# Designing a minibinder against antibiotic biosynthesis monooxygenase

The target is antibiotic biosynthesis monooxygenase from Alphaproteobacteria.

Target sequence: MTALTIIVEFETHEGREEEFTALIREHARKTLEEEPGCLRFEVIKPIERDGTPIPNKVMVNELYANEAAVTAHENNPRLTRVRAANAPLLKSSRLILARSLSAKTTDQGLTPQQLNASNDD

Starting binder: SRAERDRRLAERLAAAYAARPDAGPAMGDVELFLIIVRRSRSEDELVNGIRMVTGMSEAEIRRVIAEFRQ

Here is the predicted structure of the unmutated complex.
Amino acid sequence: MTALTIIVEFETHEGREEEFTALIREHARKTLEEEPGCLRFEVIKPIERDGTPIPNKVMVNELYANEAAVTAHENNPRLTRVRAANAPLLKSSRLILARSLSAKTTDQGLTPQQLNASNDD
Amino acid sequence: SRAERDRRLAERLAAAYAARPDAGPAMGDVELFLIIVRRSRSEDELVNGIRMVTGMSEAEIRRVIAEFRQ
Repeated sequence: MTALTIIVEFETHEGREEEFTALIREHARKTLEEEPGCLRFEVIKPIERDGTPIPNKVMVNELYANEAAVTAHENNPRLTRVRAANAPLLKSSRLILARSLSAKTTDQGLTPQQLNASNDD
Repeated sequence: SRAERDRRLAERLAAAYAARPDAGPAMGDVELFLIIVRRSRSEDELVNGIRMVTGMSEAEIRRVIAEFRQ
């Protein structure tokens, strides 16, 4: 079974981004601690090419071991309360479910940790 | 009384959702609607928040709010 990626783009109401970011970071932490099928839950900030943060946009990048792990996450009763807490802060969201077309070890490149270790010279 | 009004509005919204043929049991809890009501800073935030978790239309939600406030 192929691992599945979930990418969500969130647009917050003006003035609600910091509150939303705190809530989604706590949700990410809890998901990683509690769900063995969740392999990555990264909260990320979209930026312009010049590095300028894009206001009121936050994204998450999630990796699940397989379809059953995604289903278990979607059926988690805690998620319902998380969605209710987030909803007033958001103008919209867009969810993309994806699977990798790349080979795990040859196409994915280096992590920041791997890059930092190789720059020790 | 603000707390009482928030709860009554949450109860009205929960009841409107429950009357739908597609209502799921997970959103049957008034407390979930109360979370949304209490975190919303405006009617627009409330309407969009309820729409996102329930799939109710904006028009349907605004009718419930309008009837509650009369």

All structures and outcomes here are computed rather than measured, with each design judged at its predicted interface.

## 1. M27Y/S40F/E45Q

Binder M27 and S40 graze target T80 and P88, respectively, while binder E45 rests on target H13 and forms a salt bridge with R16. What happens when all three change?

Prediction: The variant ranks far worse, with no reliable binding pose, so the starting design is the current lead. Losing the salt bridge may contribute, but the changes cannot be separated.

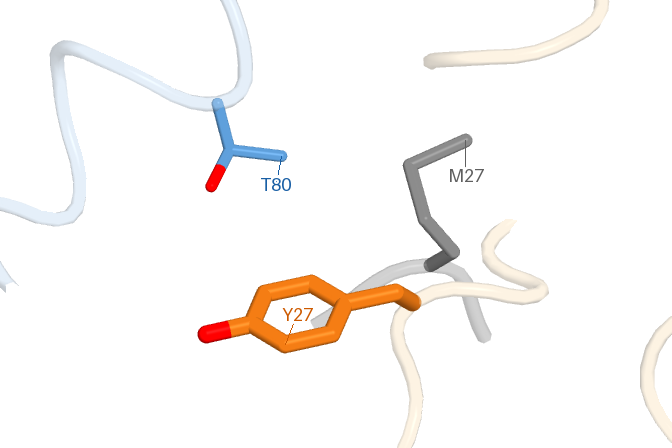
M27Y overlaid on the earlier pose near target T80, with the old side chain gray, the new one orange and the target blue. These views use one predicted model apiece and draw its polar contacts as dashes; the text goes by what most predictions agree on, which may be fewer bonds.

## 2. L32R/R51Y/M52I

Binder L32 lies against target T80, R81 and A84, binder R51 brushes target K91, and binder M52 contacts target L90 and S92. How does this combination fare?

Prediction: It is expected to be a much weaker binder, and its placement is uncertain. Repulsion between the new arginine and target R81 is one possible cause.

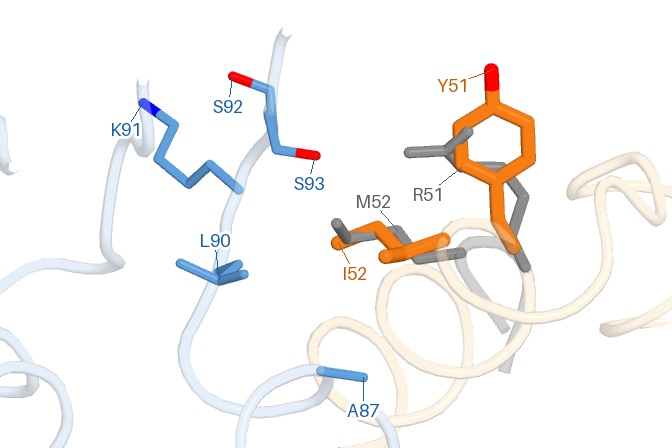
M52I and R51Y beside target L90, K91 and S92.

## 3. G49S

G49, in binder helix 3, only skims target A87 and P88. What does adding a small polar side chain do?

Prediction: Serine is predicted to destabilize the complex greatly, leaving no dependable pose. Glycine probably lets the helix approach the target more closely than a side chain would allow.

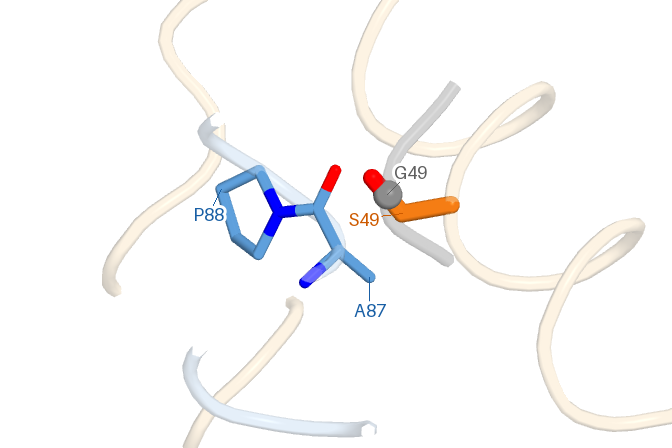
G49S next to target A87 and P88.

## 4. R41V

Binder loop residue R41 lies against target R16, bringing like charges together. What follows from substituting a neutral valine?

Prediction: The change is predicted to weaken binding sharply, and no clear pose emerges. The long arginine side chain may supply packing and polar interactions that outweigh the repulsion, or branched valine may suit the loop poorly.

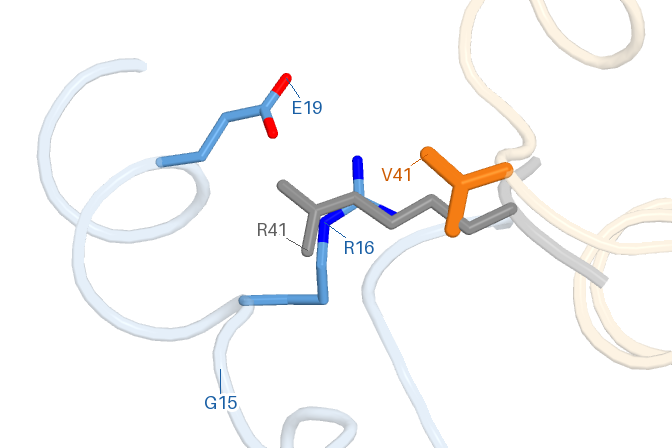
R41V near target G15, R16 and E19.

## 5. E45Y

E45, in binder helix 3, touches target H13 and pairs with target R16. How does an aromatic ring compare?

Prediction: Tyrosine ranks far worse, and the binder cannot be placed reliably. A ring can stack against histidine or arginine, but here it apparently cannot replace the compact, negatively charged partner of R16.

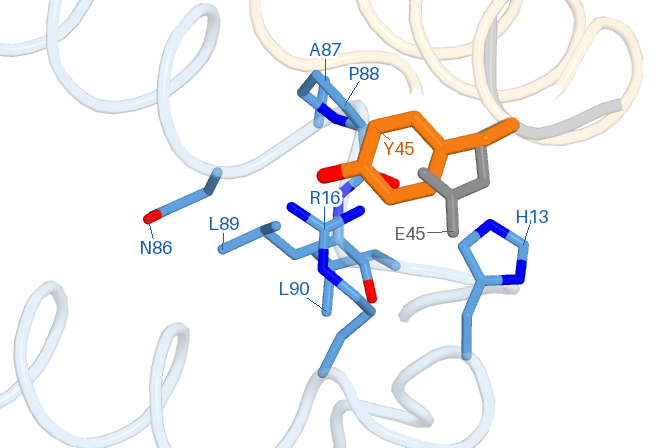
E45Y overlaid on the earlier pose near target H13, R16 and P88.

## 6. S40D/R41P/M52V

Binder S40 grazes target P88, binder R41 meets target R16, and binder M52 rests on target L90 and S92. What does changing the loop and helix 3 together do?

Prediction: It is predicted to destabilize the complex severely, with no trustworthy pose. Proline may distort the loop while removing the arginine contact, although either other change could also matter.

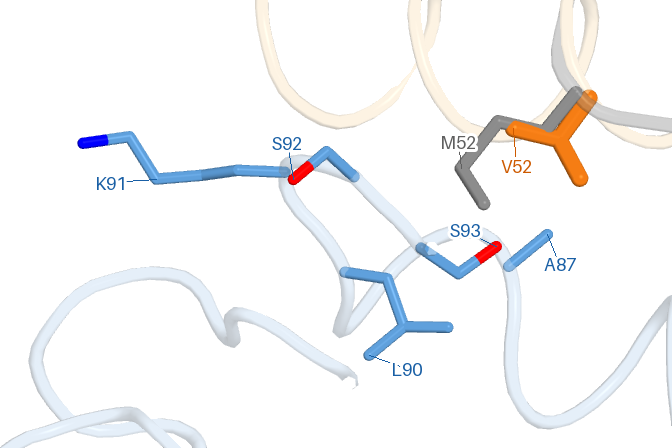
M52V overlaid on the earlier pose beside target L90 and S92.

## 7. M52W

Binder M52 lays a flexible hydrophobic chain against target L90 and S92, where a loop meets a strand. How does a larger hydrophobic residue fare?

Prediction: The variant is expected to be a far weaker binder and has no well-defined pose. The rigid indole is probably too bulky for this spot.

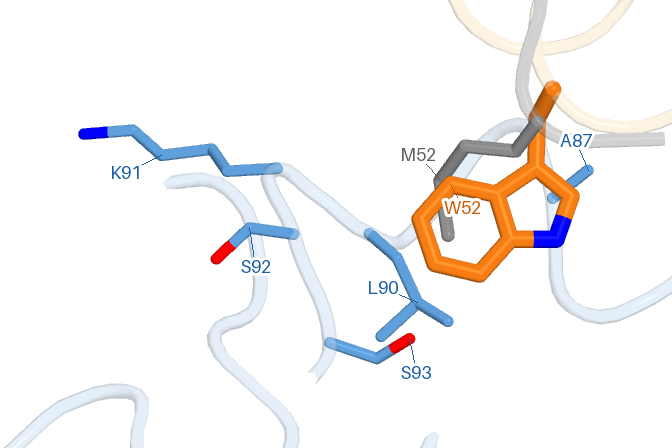
M52W beside target L90, K91 and S92.

## 8. I36W/R41K/N48E

Binder I36 sits against target A84 and P88, and binder R41 against target R16. Binder N48 hydrogen-bonds to the target backbone at L90 and K91. What is the effect of replacing them?

Prediction: The variant ranks far worse, without a convincing pose. Lysine keeps the positive charge, but tryptophan may crowd the target helix, and glutamate cannot donate hydrogen bonds as asparagine does.

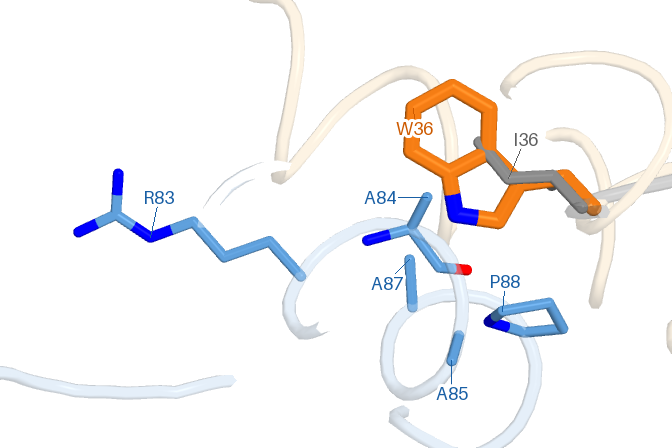
I36W overlaid on the earlier pose near target A84, A87 and P88.

## 9. M27L/R39W/G49I

Binder R39 forms a salt bridge with target E19, contacts L23, A85 and P88, and hydrogen-bonds through its backbone to R16. Binder M27 brushes target T80, and binder G49 skims target A87 and P88. What do three hydrophobic replacements do?

Prediction: They are predicted to weaken binding greatly, leaving the pose unresolved. Since even serine fares badly at position 49, isoleucine is a likely contributor; the effect of tryptophan is not isolated.

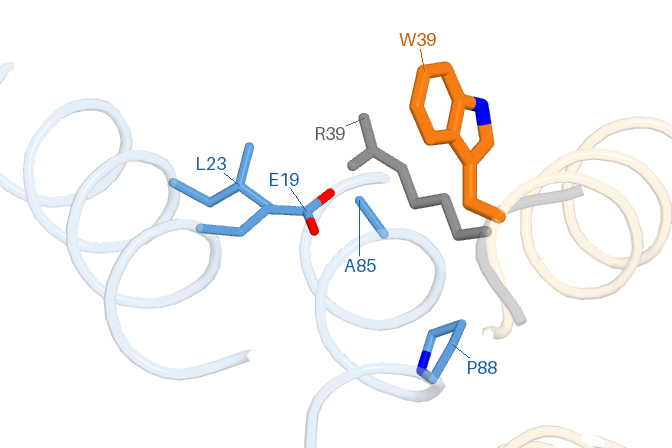
R39W overlaid on the earlier pose among target E19, L23, A85 and P88.

## 10. L32R/R41M/E45R

Binder L32 contacts target T80, R81 and A84. Binder R41 and E45 both meet target R16, with E45 also touching H13. How does this redistribution of charge fare?

Prediction: It ranks far worse and yields no reliable pose. Each new arginine would face a target arginine, R81 or R16, so repulsion is plausible.

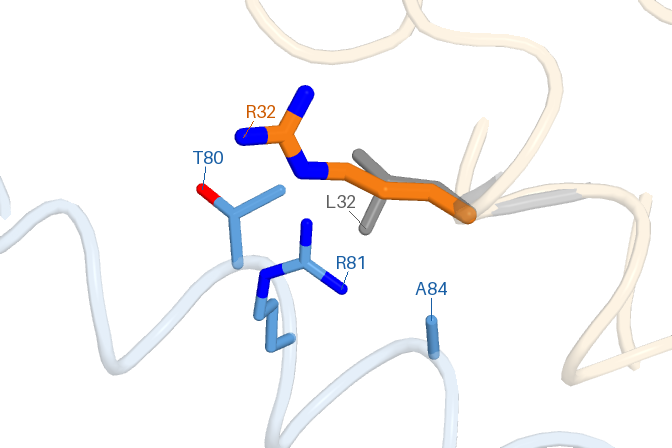
L32R overlaid on the earlier pose near target T80, R81 and A84.

## 11. R39N

R39, in binder helix 2, pairs with target E19 and lies against L23, A85 and P88, while its backbone bonds to R16. What does a short, neutral amide do here?

Prediction: Asparagine is predicted to stabilize the complex, and this variant becomes the current lead. N39 gives up E19 and L23, keeps R16 and P88, and adds a hydrogen bond to the backbone of target A85. Binder I35 also gains contact with target R81. The shorter side chain may let the helices fit together better, outweighing the lost salt bridge.

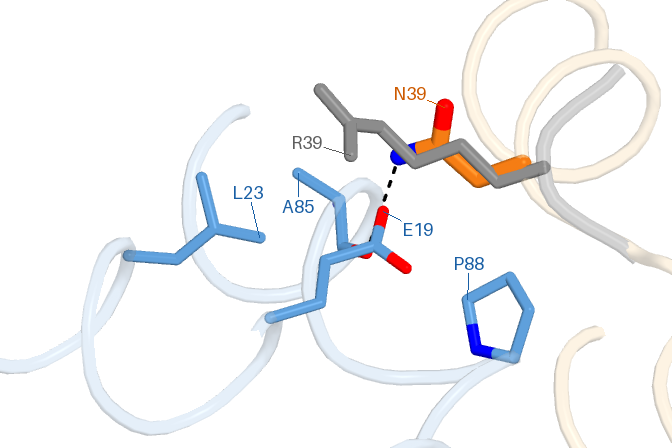
R39N among target E19, L23, A85 and P88.

## 12. I35L/R41E/N48E

In the current lead, binder I35 contacts target R81, A84 and A85, and binder R41 touches target R16 and pairs with E19. Binder N48 bonds to the target backbone at L90 and K91. How do these replacements compare?

Prediction: The variant is expected to be a much weaker binder, with no settled pose. Glutamate at 41 might attract R16 but repel E19, and position 48 again loses its hydrogen-bond donor.

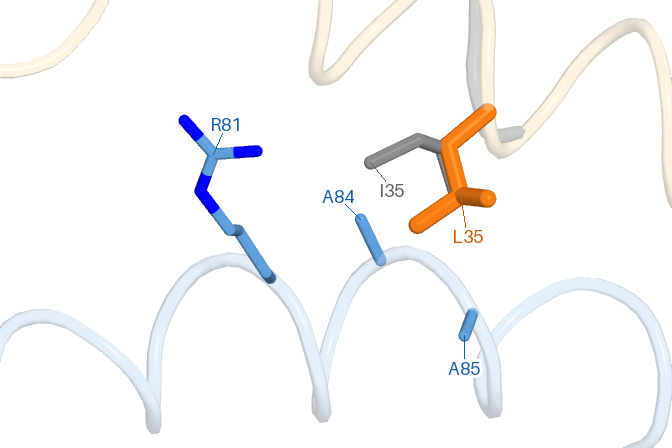
I35L overlaid on the earlier pose near target R81, A84 and A85.

## 13. M27F/L32A/D44E

Binder M27 and D44 make no consistent target contact in the current lead, while binder L32 touches target T80. What results from changing all three?

Prediction: The combination is predicted to strengthen binding and becomes the current lead. F27 lies against target T80, R83 and A84, while A32 only grazes T80, R81 and A84. Binder D29 gains a salt bridge with target R81, and E44 has no regular partner. Shrinking residue 32 may make room for the ring, though no single change can be credited.

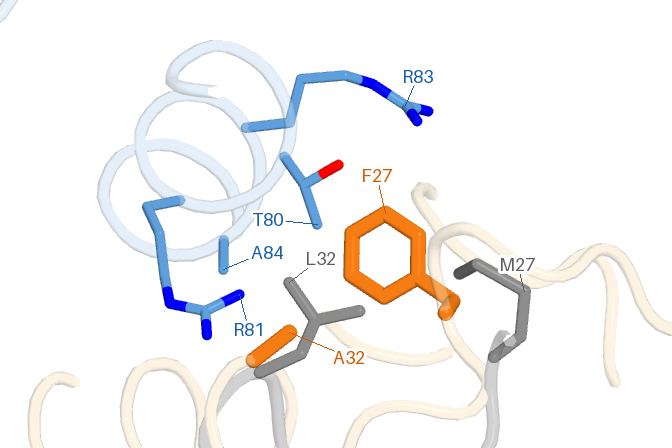
L32A and M27F beside target T80, R81, R83 and A84.

## 14. I36M/R41D/E45L

Binder I36 rests on target A84 and P88, binder R41 meets target R16, and binder E45 engages target H13 and R16. Where does this variant rank?

Prediction: It ranks far worse than the current lead and cannot be placed with confidence. Leucine removes the salt bridge to R16, and an acid at 41 apparently does not compensate; methionine's role is unclear.

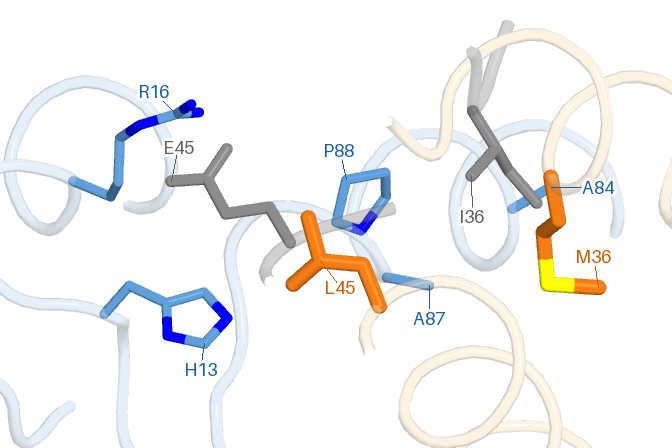
E45L and I36M with target H13, R16, A84 and P88.

## 15. F27D

Binder loop residue F27 covers target T80, R83 and A84. What happens with an acid in this arginine-bearing region?

Prediction: Aspartate is predicted to weaken binding, so F27 stays. D27 makes no lasting target contact, although binder E31 now touches target R81. The ring's broad packing surface seems more useful here than a negative charge.

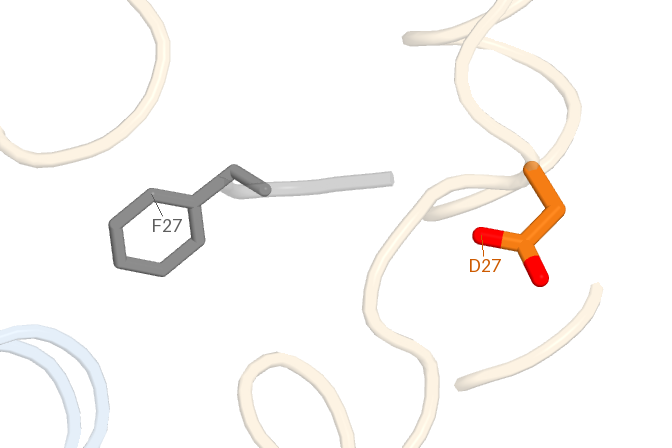
F27D with the old binder overlaid on the new pose and no target residue near enough to draw.

## 16. S40A/N48S/M52I

Binder S40 brushes target P88, binder N48 bonds to the target backbone at L90 and K91, and binder M52 contacts target L90 and S92. What do shorter side chains do?

Prediction: The variant ranks better and becomes the current lead. S48 hydrogen-bonds to target H13 and the L90 backbone, I52 keeps the methionine's contacts, and A40 skims target R16 and P88. Binder I36 gains contact with target A87, binder E44 meets target H13, and binder R51 bonds to the target K91 backbone, while N39 loses its bond to target A85.

Together, the changes may let helix 3 settle closer. M52I also appears in variant 2, which suggests that the loss there reflects its companions or the earlier background.

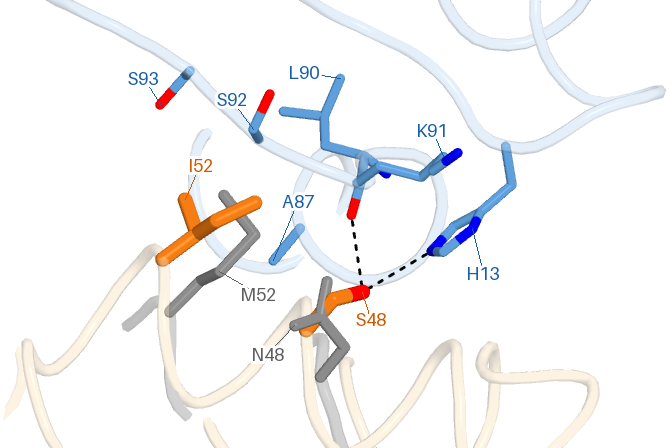
M52I and N48S with target H13, L90, K91 and S92.

## 17. A40L

Binder A40 makes only glancing contact with target R16 and P88. What does extending it to leucine do?

Prediction: Leucine is predicted to destabilize the complex greatly, leaving no credible pose. Light contact need not mean spare room: this loop position probably accommodates only very small residues.

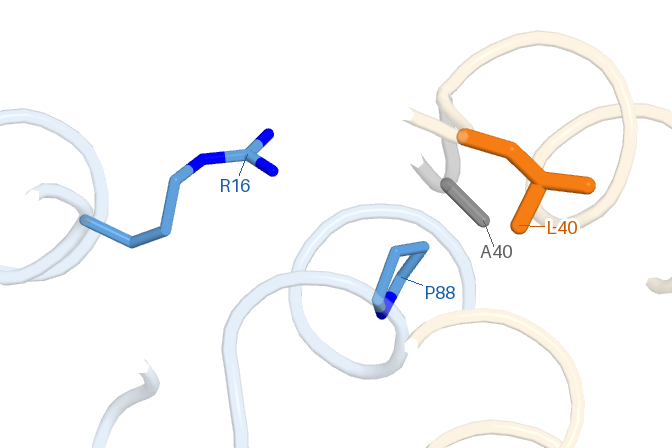
A40L near target R16 and P88.

## 18. E44S/E45Q/I52W

Binder E44 and E45 touch target H13, E45 also pairs with target R16, and binder I52 rests on target L90 and S92. How does this version of helix 3 fare?

Prediction: It is expected to be a far weaker binder, with an uncertain pose. Lost charge at 45 and excess bulk at 52 are likely causes, consistent with variants 5 and 7.

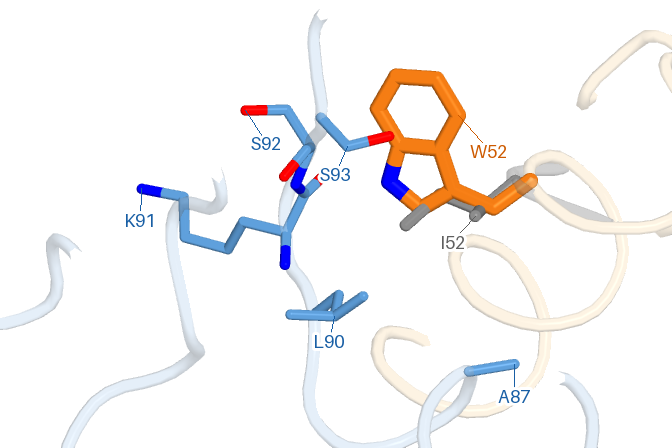
I52W beside target L90, K91 and S92.

## The best design

Variant 16 is the best overall. It carries M27F/L32A/R39N/S40A/D44E/N48S/M52I and ranks far better than the start, with a confidently predicted interface.

Final sequence: SRAERDRRLAERLAAAYAARPDAGPAFGDVEAFLIIVRNARSEEELVSGIRIVTGMSEAEIRRVIAEFRQ

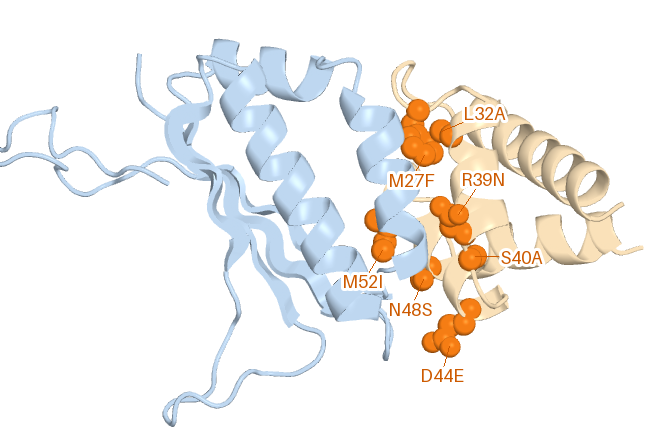
The final complex, with the target pale blue, the binder pale orange and side chains that differ from the start as orange spheres.

## What this target wants

Along the target helix from T80 to P88, the predictions favor hydrophobic packing by binder F27, I35 and I36, with D29 paired to target R81. Asparagine is preferred to arginine at binder position 39, and the best design has a small alanine at 32.

Around target H13, R16 and E19, they favor keeping binder R41 and the acidic E45. Along target L90 to S92, they favor a small hydrogen-bonding serine at binder 48 and a medium-sized isoleucine at 52, introduced together with A40, while R51 bonds to the target backbone.

The predictions argue for keeping glycine at binder 49, and for avoiding bulk at 40, tryptophan at 52 and aspartate at 27. Arginine at 32 and glutamate at 48 also look unfavorable, though that evidence comes only from combined changes.